# Designing a nanobody against a LysR family regulator

The target is a DNA-binding transcriptional regulator of the LysR family, from Variovorax.

Target sequence: MPNKILSIHAADEMIDLNDLRIFAYVASFASFSMAADALKIHKSSVSRSIARLESMLETPLIQRTTRKVELTGRGIALRERCLEIVSHVNETIKYVAATNKGRSGSRKSDNARKDSLVPAAEPMLG

Starting nanobody, numbered sequentially along the chain: QVQLQESGGGLVQAGGSLRLSCAASGSTSGIQLIGWYRQAPGKLRELVAAIFSFGTTYYADSVKGRFTISRDNAKNTVYLQMNSLKAEDTAVYYCNAKVLEGRVTEQYWGQGTQVTVSS

Here is the predicted structure of the unmutated complex.
């Protein structure tokens, strides 16, 4: 067996950021089917993304019982980090949009109000 | 451990607007997503819109462009703005929260609020 040392950096090198997003959906819904529907992709694609993450991290993230999707301890830890990552992405987009809006005042043509970046959830700078 | 209180339902003419509110109370720190479901007579309950704790939103195809979900974190309240209402939007609307409690996600429902769209 070749002696391939998987470093802590192996988890960073080939990680597909969309797999982290998909994991956040699965963890939030506790359902592969609902996550797939919400993402508008096939359930097999959701399963493949989770399997890819588990393979890259060399650990199970999700345990399935006969009726429930349950996170492993590592799954809980990853979920917490994924929520932070996705939240920061959203805040970055809102920060850029808000800065541009404050300077230009012409956000009406940008339909950002019809997505997740509503004013009541405006990002905190910092 | 989470209680949900819906409000804002009522009777509205076709083409009109309503704003639903879902106020969450109790142990709200574990809320992962809040969704609005609806159930018309003789139909299955369907997910209409959802907002994740990380700010992302989801909409069913039947309401895209007409409904907007938003969240006021300071009030622990989620809103559903319903514009351009149609007769087929007539239903009882339920708020649902998915809450991580330990390693298992539990769900909680509100009692529902009636929306009736007349011509």
């Amino acid at each position: 067996m070749p002696n391939k040392i998987l470093s802590i950096h192996a988890a960073d090198e080939m990680i597909d950021l969309n797999d982290l997003r998909i994991f956040a959906y699965v963890a939030s819904f506790a359902s592969f089917s609902m996550a797939a529907d919400a993402l508008k992709i096939h359930k097999s694609s959701v399963s493949r993304s989770i399997a890819r993450l588990e393979s890259m991290l060399e650990t199970p993230l999700i345990q399935r019982t006969t009726r429930k999707v349950e996170l492993t301890g590592r799954g809980i830890a990853l979920r917490e980090r994924c929520l932070e990552i996705v939240s920061h992405v959203n805040e970055t987009i809102k920060y850029v949009a808000a800065t541009n809006k404050g300077r230009s005042g012409s956000r009406k043509s940008d339909n950002a109000r019809k997505d997740s970046l509503v004013p009541a959830a405006e990002p905190m700078l910092g | 451990q989470v209680q949900l209180q819906e409000s804002g339902g009522g009777l509205v003419q076709a083409g009109g607007s309503l704003r639903l509110s879902c106020a969450a109370s109790g142990s709200t720190s574990g809320i992962q997503l809040i969704g609005w479901y609806r159930q018309a007579p003789g139909k299955l309950r369907e997910l209409v819109a959802a907002i994740f704790s990380f700010g992302t939103t989801y909409y069913a195809d039947s309401v895209k462009g007409r409904f907007t979900i938003s969240r006021d974190n300071a009030k622990n309240t989620v809103y559903l703005q319903m514009n351009s209402l149609k007769a087929e939007d007539t239903a009882v609307y339920y708020c649902n929260a998915k809450v991580l409690e330990g390693r298992v996600t539990e769900q909680y429902w509100g009692q529902g609020t009636q929306v009736t769209v007349s011509s």

Every structure and binding effect described here is a computational prediction, not a measurement.

## Round 1

Problem: The binder's Gln32 (CDR1) hydrogen-bonds to target Arg79, its Phe54 (CDR2) nestles against target Ala24, Tyr25, Leu83, Val86 and Ser87, and its Gly102 (CDR3) grazes target Ile76. Do Gln32 to Thr, Phe54 to Asn and Gly102 to Val weaken or strengthen predicted binding?

Solution: They weaken it greatly. The variant cannot be placed reliably. Small, polar Asn probably suits Phe54's largely hydrophobic site poorly, though any of the swaps could contribute.

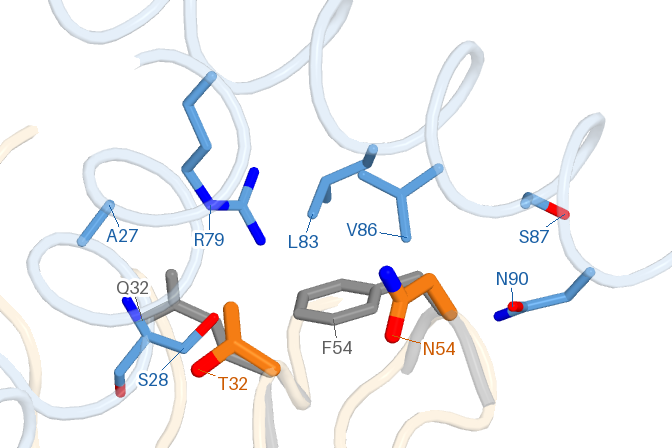
Phe54 to Asn and Gln32 to Thr on the earlier pose, near target Arg79, Leu83 and Val86 (old side chains gray, new orange, target blue). Each close-up shows one of several predicted models, with close polar atoms joined by dashes; only those that persist from model to model count as bonds in the text.

## Round 2

Problem: The binder's Thr56 (CDR2) brushes target Tyr25, Val86 and Asn90. In CDR3, Leu100 rests on target Ile76 and Arg79, and Thr105 on target Ala30. Is predicted binding lower or higher after Thr56 to Asp, Leu100 to Asp and Thr105 to Asn?

Solution: Higher, and all three swaps carry forward. In a shifted pose, Asp56 forms a salt bridge with target Arg21 and hydrogen-bonds to Tyr25 and Asn90. Asp100 pairs with target Arg79, although near the like-charged Glu80, and Asn105 bonds to target Ala27's backbone. Together, these polar contacts plausibly explain the gain.

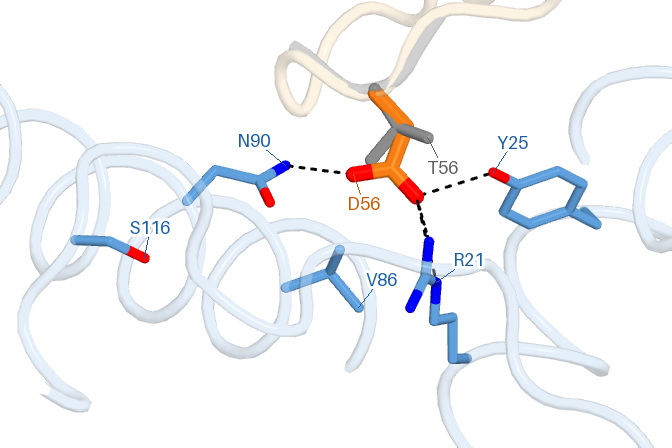
Thr56 to Asp, with target Arg21, Tyr25 and Asn90.

## Round 3

Problem: In CDR3, Arg103 makes a backbone hydrogen bond with target Leu71, Val104 touches target Lys68 and Glu70, and Asn105 bonds to target Ala27. Do Arg103 to Gln, Val104 to Thr and Asn105 to Ile give better predicted affinity than the best design so far?

Solution: No, about equal affinity, so they are dropped. Gln103 only skims target Ile76, Thr104 has no lasting contact, and Ile105 leans on target Ala30. This stretch appears to tolerate change.

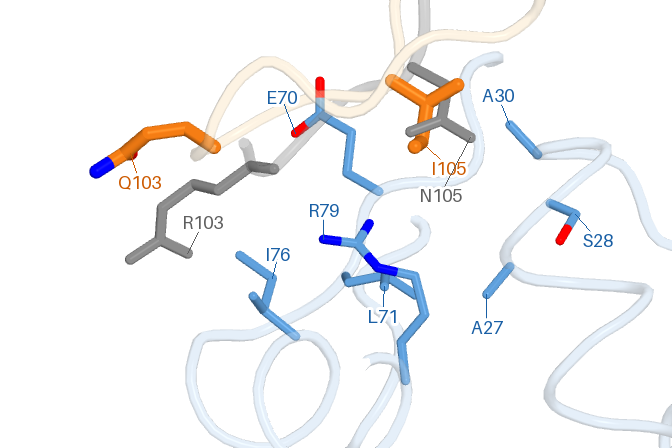
Asn105 to Ile and Arg103 to Gln, with target Ala27, Ala30, Leu71 and Ile76.

## Round 4

Problem: The binder's Phe54 occupies its hydrophobic site, and Gly102's backbone now bonds to target Arg79. Do Phe54 to Leu and Gly102 to Glu weaken or strengthen modelled binding?

Solution: They weaken it sharply and are discarded. No trustworthy pose emerges. Leu may fill the site less well than a flat ring, or the loop may need glycine's flexibility.

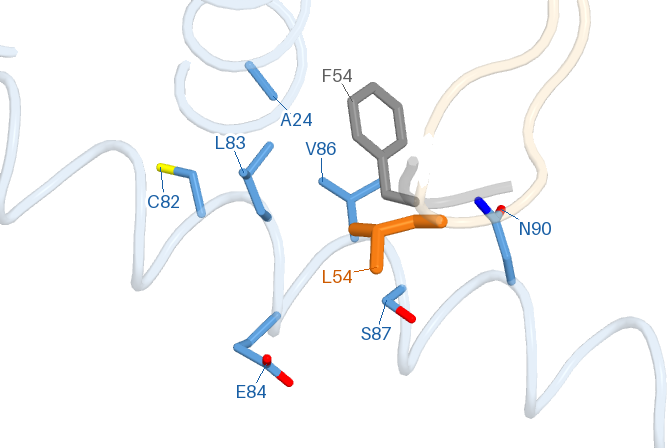
Phe54 to Leu on the earlier pose, with target Ala24, Leu83 and Val86.

## Round 5

Problem: The binder's Lys98, early in CDR3, lies against target Phe29. Is predicted binding lower or higher after Lys98 to Pro?

Solution: Much lower, so Lys stays. Pro98 touches target Ser28 and Phe29, but the pose moves and the binder's Gly102 loses its bond to target Arg79. Proline's rigid backbone may distort the loop.

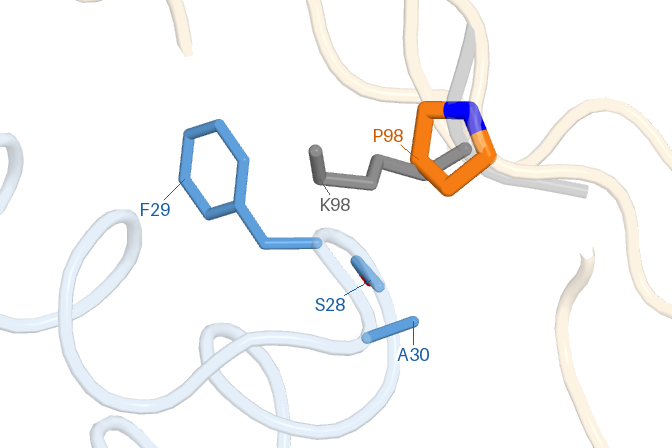
Lys98 to Pro, the old binder laid onto the new pose, with target Ser28 and Phe29.

## Round 6

Problem: The binder's Asp100 pairs with target Arg79 while sitting near Glu80. Does Asp100 to Trp give better predicted affinity than the best design so far?

Solution: Yes, better affinity, and it is kept. Trp100 hydrogen-bonds to target Ala27's backbone and contacts Ala27, Ala30, Glu70, Leu71 and Arg79. The pose shifts, costing contacts at binder positions 102 to 104. Broad ring packing and relief of charge repulsion likely outweigh these losses and the missing salt bridge.

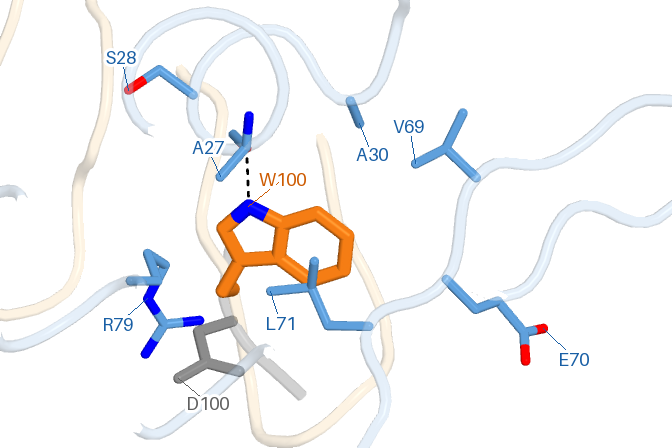
Asp100 to Trp, with target Ala27, Ala30, Leu71 and Arg79.

## Round 7

Problem: The binder's Thr28 (CDR1) grazes the target's C-terminal tail, Gly55 (CDR2) brushes target Asn90 and Ala120, and Trp100 bonds to target Ala27. Do Thr28 to His, Gly55 to Val and Trp100 to Leu weaken or strengthen predicted binding?

Solution: They weaken it greatly and are dropped. His28 finds no stable partner, Val55 hardly meets target Asn90, and Leu100 keeps only target Arg79. Losing the indole ring is a likely cause, though not isolated here.

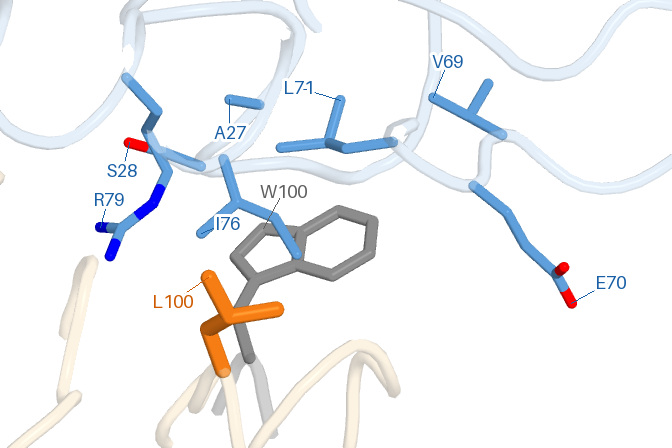
Trp100 to Leu, with target Ala27, Leu71 and Arg79.

## Round 8

Problem: The binder's Asn105 now rests on target Ala30. Is computed binding lower or higher after Asn105 to Ile?

Solution: Neither; it is essentially the same, and Asn stays. Ile105 also touches Ala30, while the binder's Arg103 trades contact with target Ile76 for a backbone bond to Leu71. Either side chain seems adequate here.

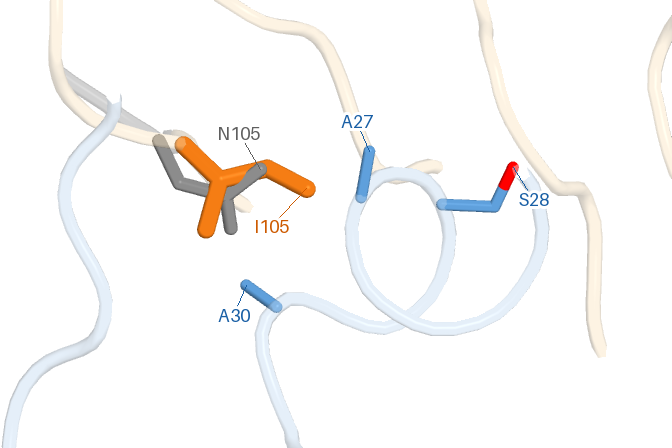
Asn105 to Ile, with target Ala27, Ser28 and Ala30.

## Round 9

Problem: The binder's Gln32 now touches target Ser28, without its original bond to Arg79, and Lys98 lies against target Phe29. Do Gln32 to Ala and Lys98 to Met give better predicted affinity than the best design so far?

Solution: Yes, better affinity, and both carry forward. Each keeps its partner as the pose adjusts. The binder's Val104 regains target Glu70, Arg103 bonds to target Leu71, and Asn105 to target Ala27. Uncharged Met may suit the Phe29 ring better than Lys, but the credit cannot be divided.

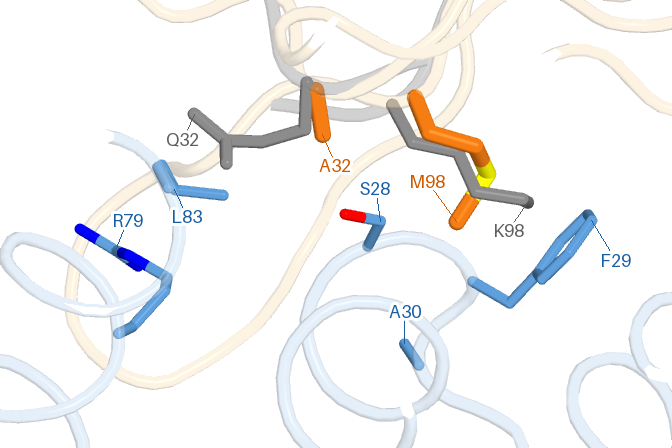
Lys98 to Met and Gln32 to Ala, with target Ser28 and Phe29.

## Round 10

Problem: The binder's Leu33 (CDR1) sits against target Ser28 and Phe29. Does Leu33 to His weaken or strengthen predicted binding?

Solution: It weakens it greatly, so Leu stays. His33 still touches Phe29 and even bonds to Ser28's backbone, so the contacts do not explain the loss. Burying a polar ring here may be costly.

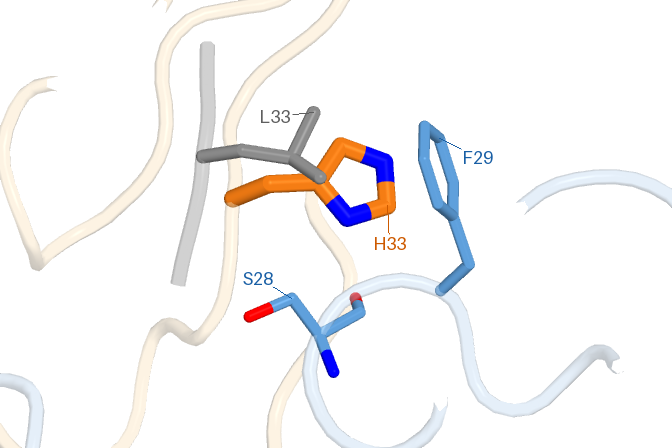
Leu33 to His, with target Ser28 and Phe29.

## Round 11

Problem: The binder's Phe54 and Trp100 now both touch target Leu83, with Trp100 also reaching Ala27 and Arg79. Is predicted binding lower or higher after Phe54 to Leu and Trp100 to Leu?

Solution: Far lower, and neither is kept. The variant has no dependable pose. Hydrophobicity alone seems unable to replace the size and shape of these rings.

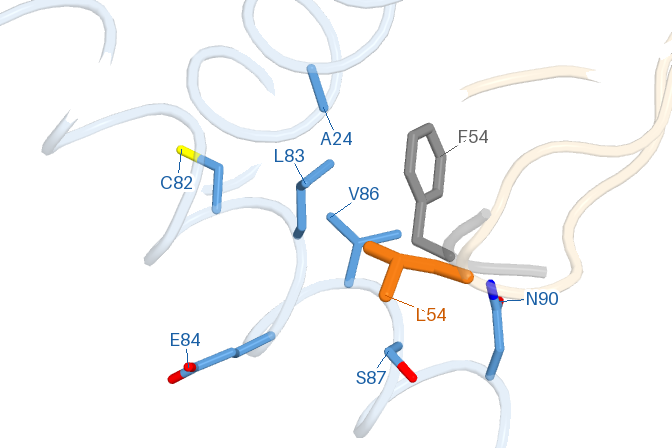
Phe54 to Leu on the earlier pose, with target Leu83, Val86 and Ser87.

## Round 12

Problem: The binder's Asp56 pairs with target Arg21, Trp100 bonds to target Ala27, and Asn105 to the target's Ala27 and Ser28 backbone. Do Asp56 to Val, Trp100 to Leu and Asn105 to Thr give better predicted affinity than the best design so far?

Solution: No, much poorer affinity, so all are dropped. Val56 merely touches target Asn90, Leu100 retains only target Arg79, and Thr105 keeps the Ala27 bond. The losses at 56 and 100 probably matter most.

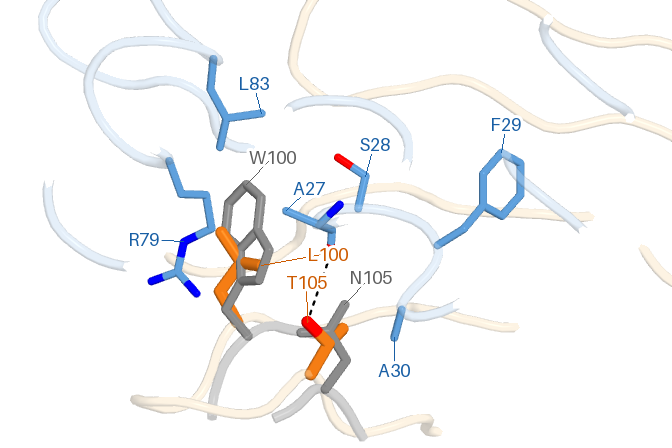
Asn105 to Thr and Trp100 to Leu, with target Ala27, Ser28 and Arg79.

## Round 13

Problem: The binder's Phe54 spans target Ala24, Tyr25, Leu83, Val86 and Ser87, and its backbone bonds to Asn90. Does Phe54 to Ile weaken or strengthen modelled binding?

Solution: It weakens it severely, so Phe stays. Ile54 holds Leu83, Val86 and Asn90 but loses the rest, and the binder's Asn105 loses its hydrogen bonds as the pose moves. This lone swap suggests that the site needs Phe's reach and shape.

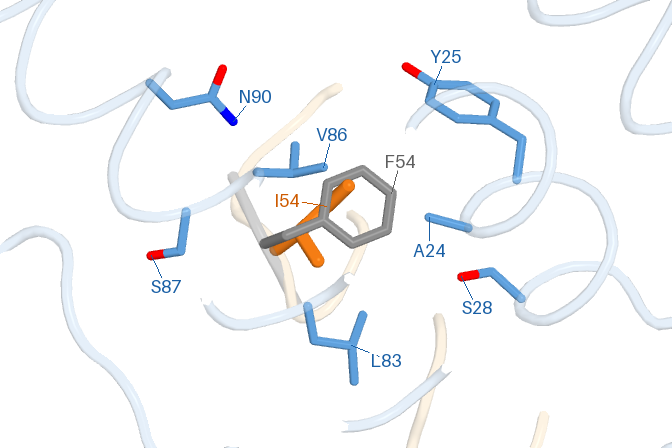
Phe54 to Ile, with target Ala24, Tyr25, Leu83 and Val86.

## Round 14

Problem: The binder's Ala32 touches target Ser28, and Phe54 lies against target Tyr25 and Leu83. Is predicted binding lower or higher after Ala32 to Ile and Phe54 to Trp?

Solution: Much lower, and both are discarded. The new residues keep the same partners, so contacts offer no explanation. Either larger side chain might crowd its site.

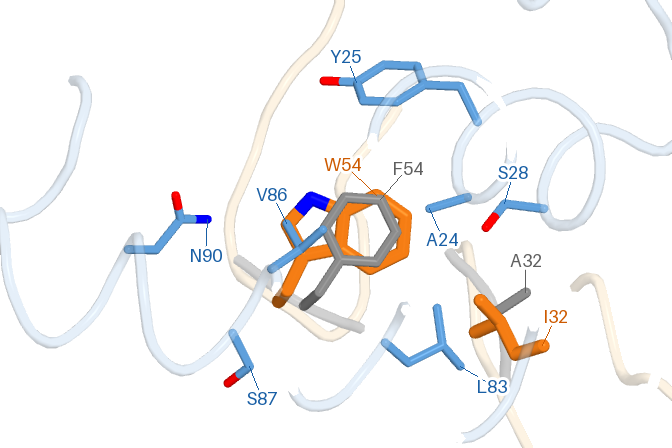
Phe54 to Trp and Ala32 to Ile, with target Tyr25, Ser28 and Leu83.

## Round 15

Problem: In CDR2, Phe52 covers target Tyr25, Ser28 and Phe29, Ser53 grazes target Leu83, and Phe54 occupies its usual site. Do Phe52 to Met, Ser53 to Lys and Phe54 to Tyr give better predicted affinity than the best design so far?

Solution: No, far poorer affinity, so none is kept. Met52 loses target Phe29. Lys53 forms a salt bridge with target Glu80, and Tyr54 hydrogen-bonds to it, leaving Ala24, Tyr25 and Val86. The new polar contacts apparently cannot repay the lost packing.

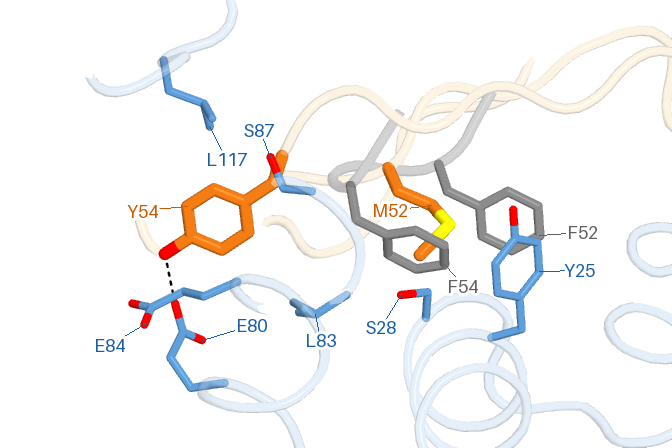
Phe54 to Tyr and Phe52 to Met, with target Tyr25, Glu80 and Leu83.

## What the target wants

The best design overall comes from round 9 and is predicted to bind far better than the start, with a confidently modelled interface. It carries Gln32 to Ala, Thr56 to Asp, Lys98 to Met, Leu100 to Trp and Thr105 to Asn.

Final sequence: QVQLQESGGGLVQAGGSLRLSCAASGSTSGIALIGWYRQAPGKLRELVAAIFSFGDTYYADSVKGRFTISRDNAKNTVYLQMNSLKAEDTAVYYCNAMVWEGRVNEQYWGQGTQVTVSS

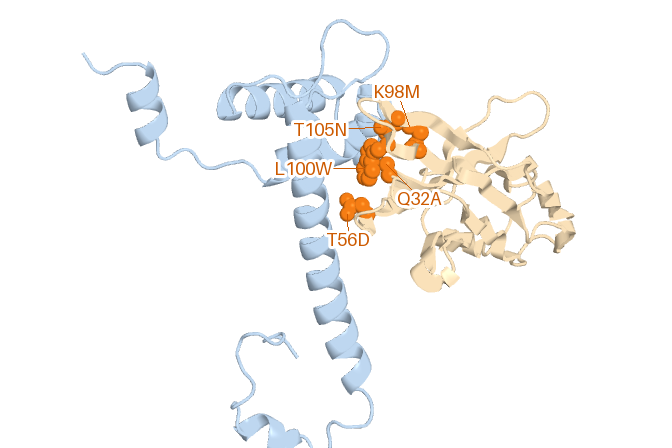
The final complex, with the target pale blue, the binder pale orange and changed side chains as orange spheres.

The predictions favor two aromatic anchors on the binder: Phe54 against target Ala24, Tyr25, Leu83 and Val86, and Trp100 against target Arg79 and Leu83, bonding to Ala27's backbone. Around target Phe29 they favor nonpolar side chains, here Leu33, Phe52 and Met98, with a small Ala32 nearby. An acidic residue at binder position 56 complements target Arg21, Tyr25 and Asn90, while positions 103 to 105 are more forgiving.

They disfavor proline at binder position 98, histidine at 33, and replacing either anchor, although only Ile at 54 was tested alone among those replacements. A new hydrogen bond or salt bridge is no reason to give up well-fitted packing.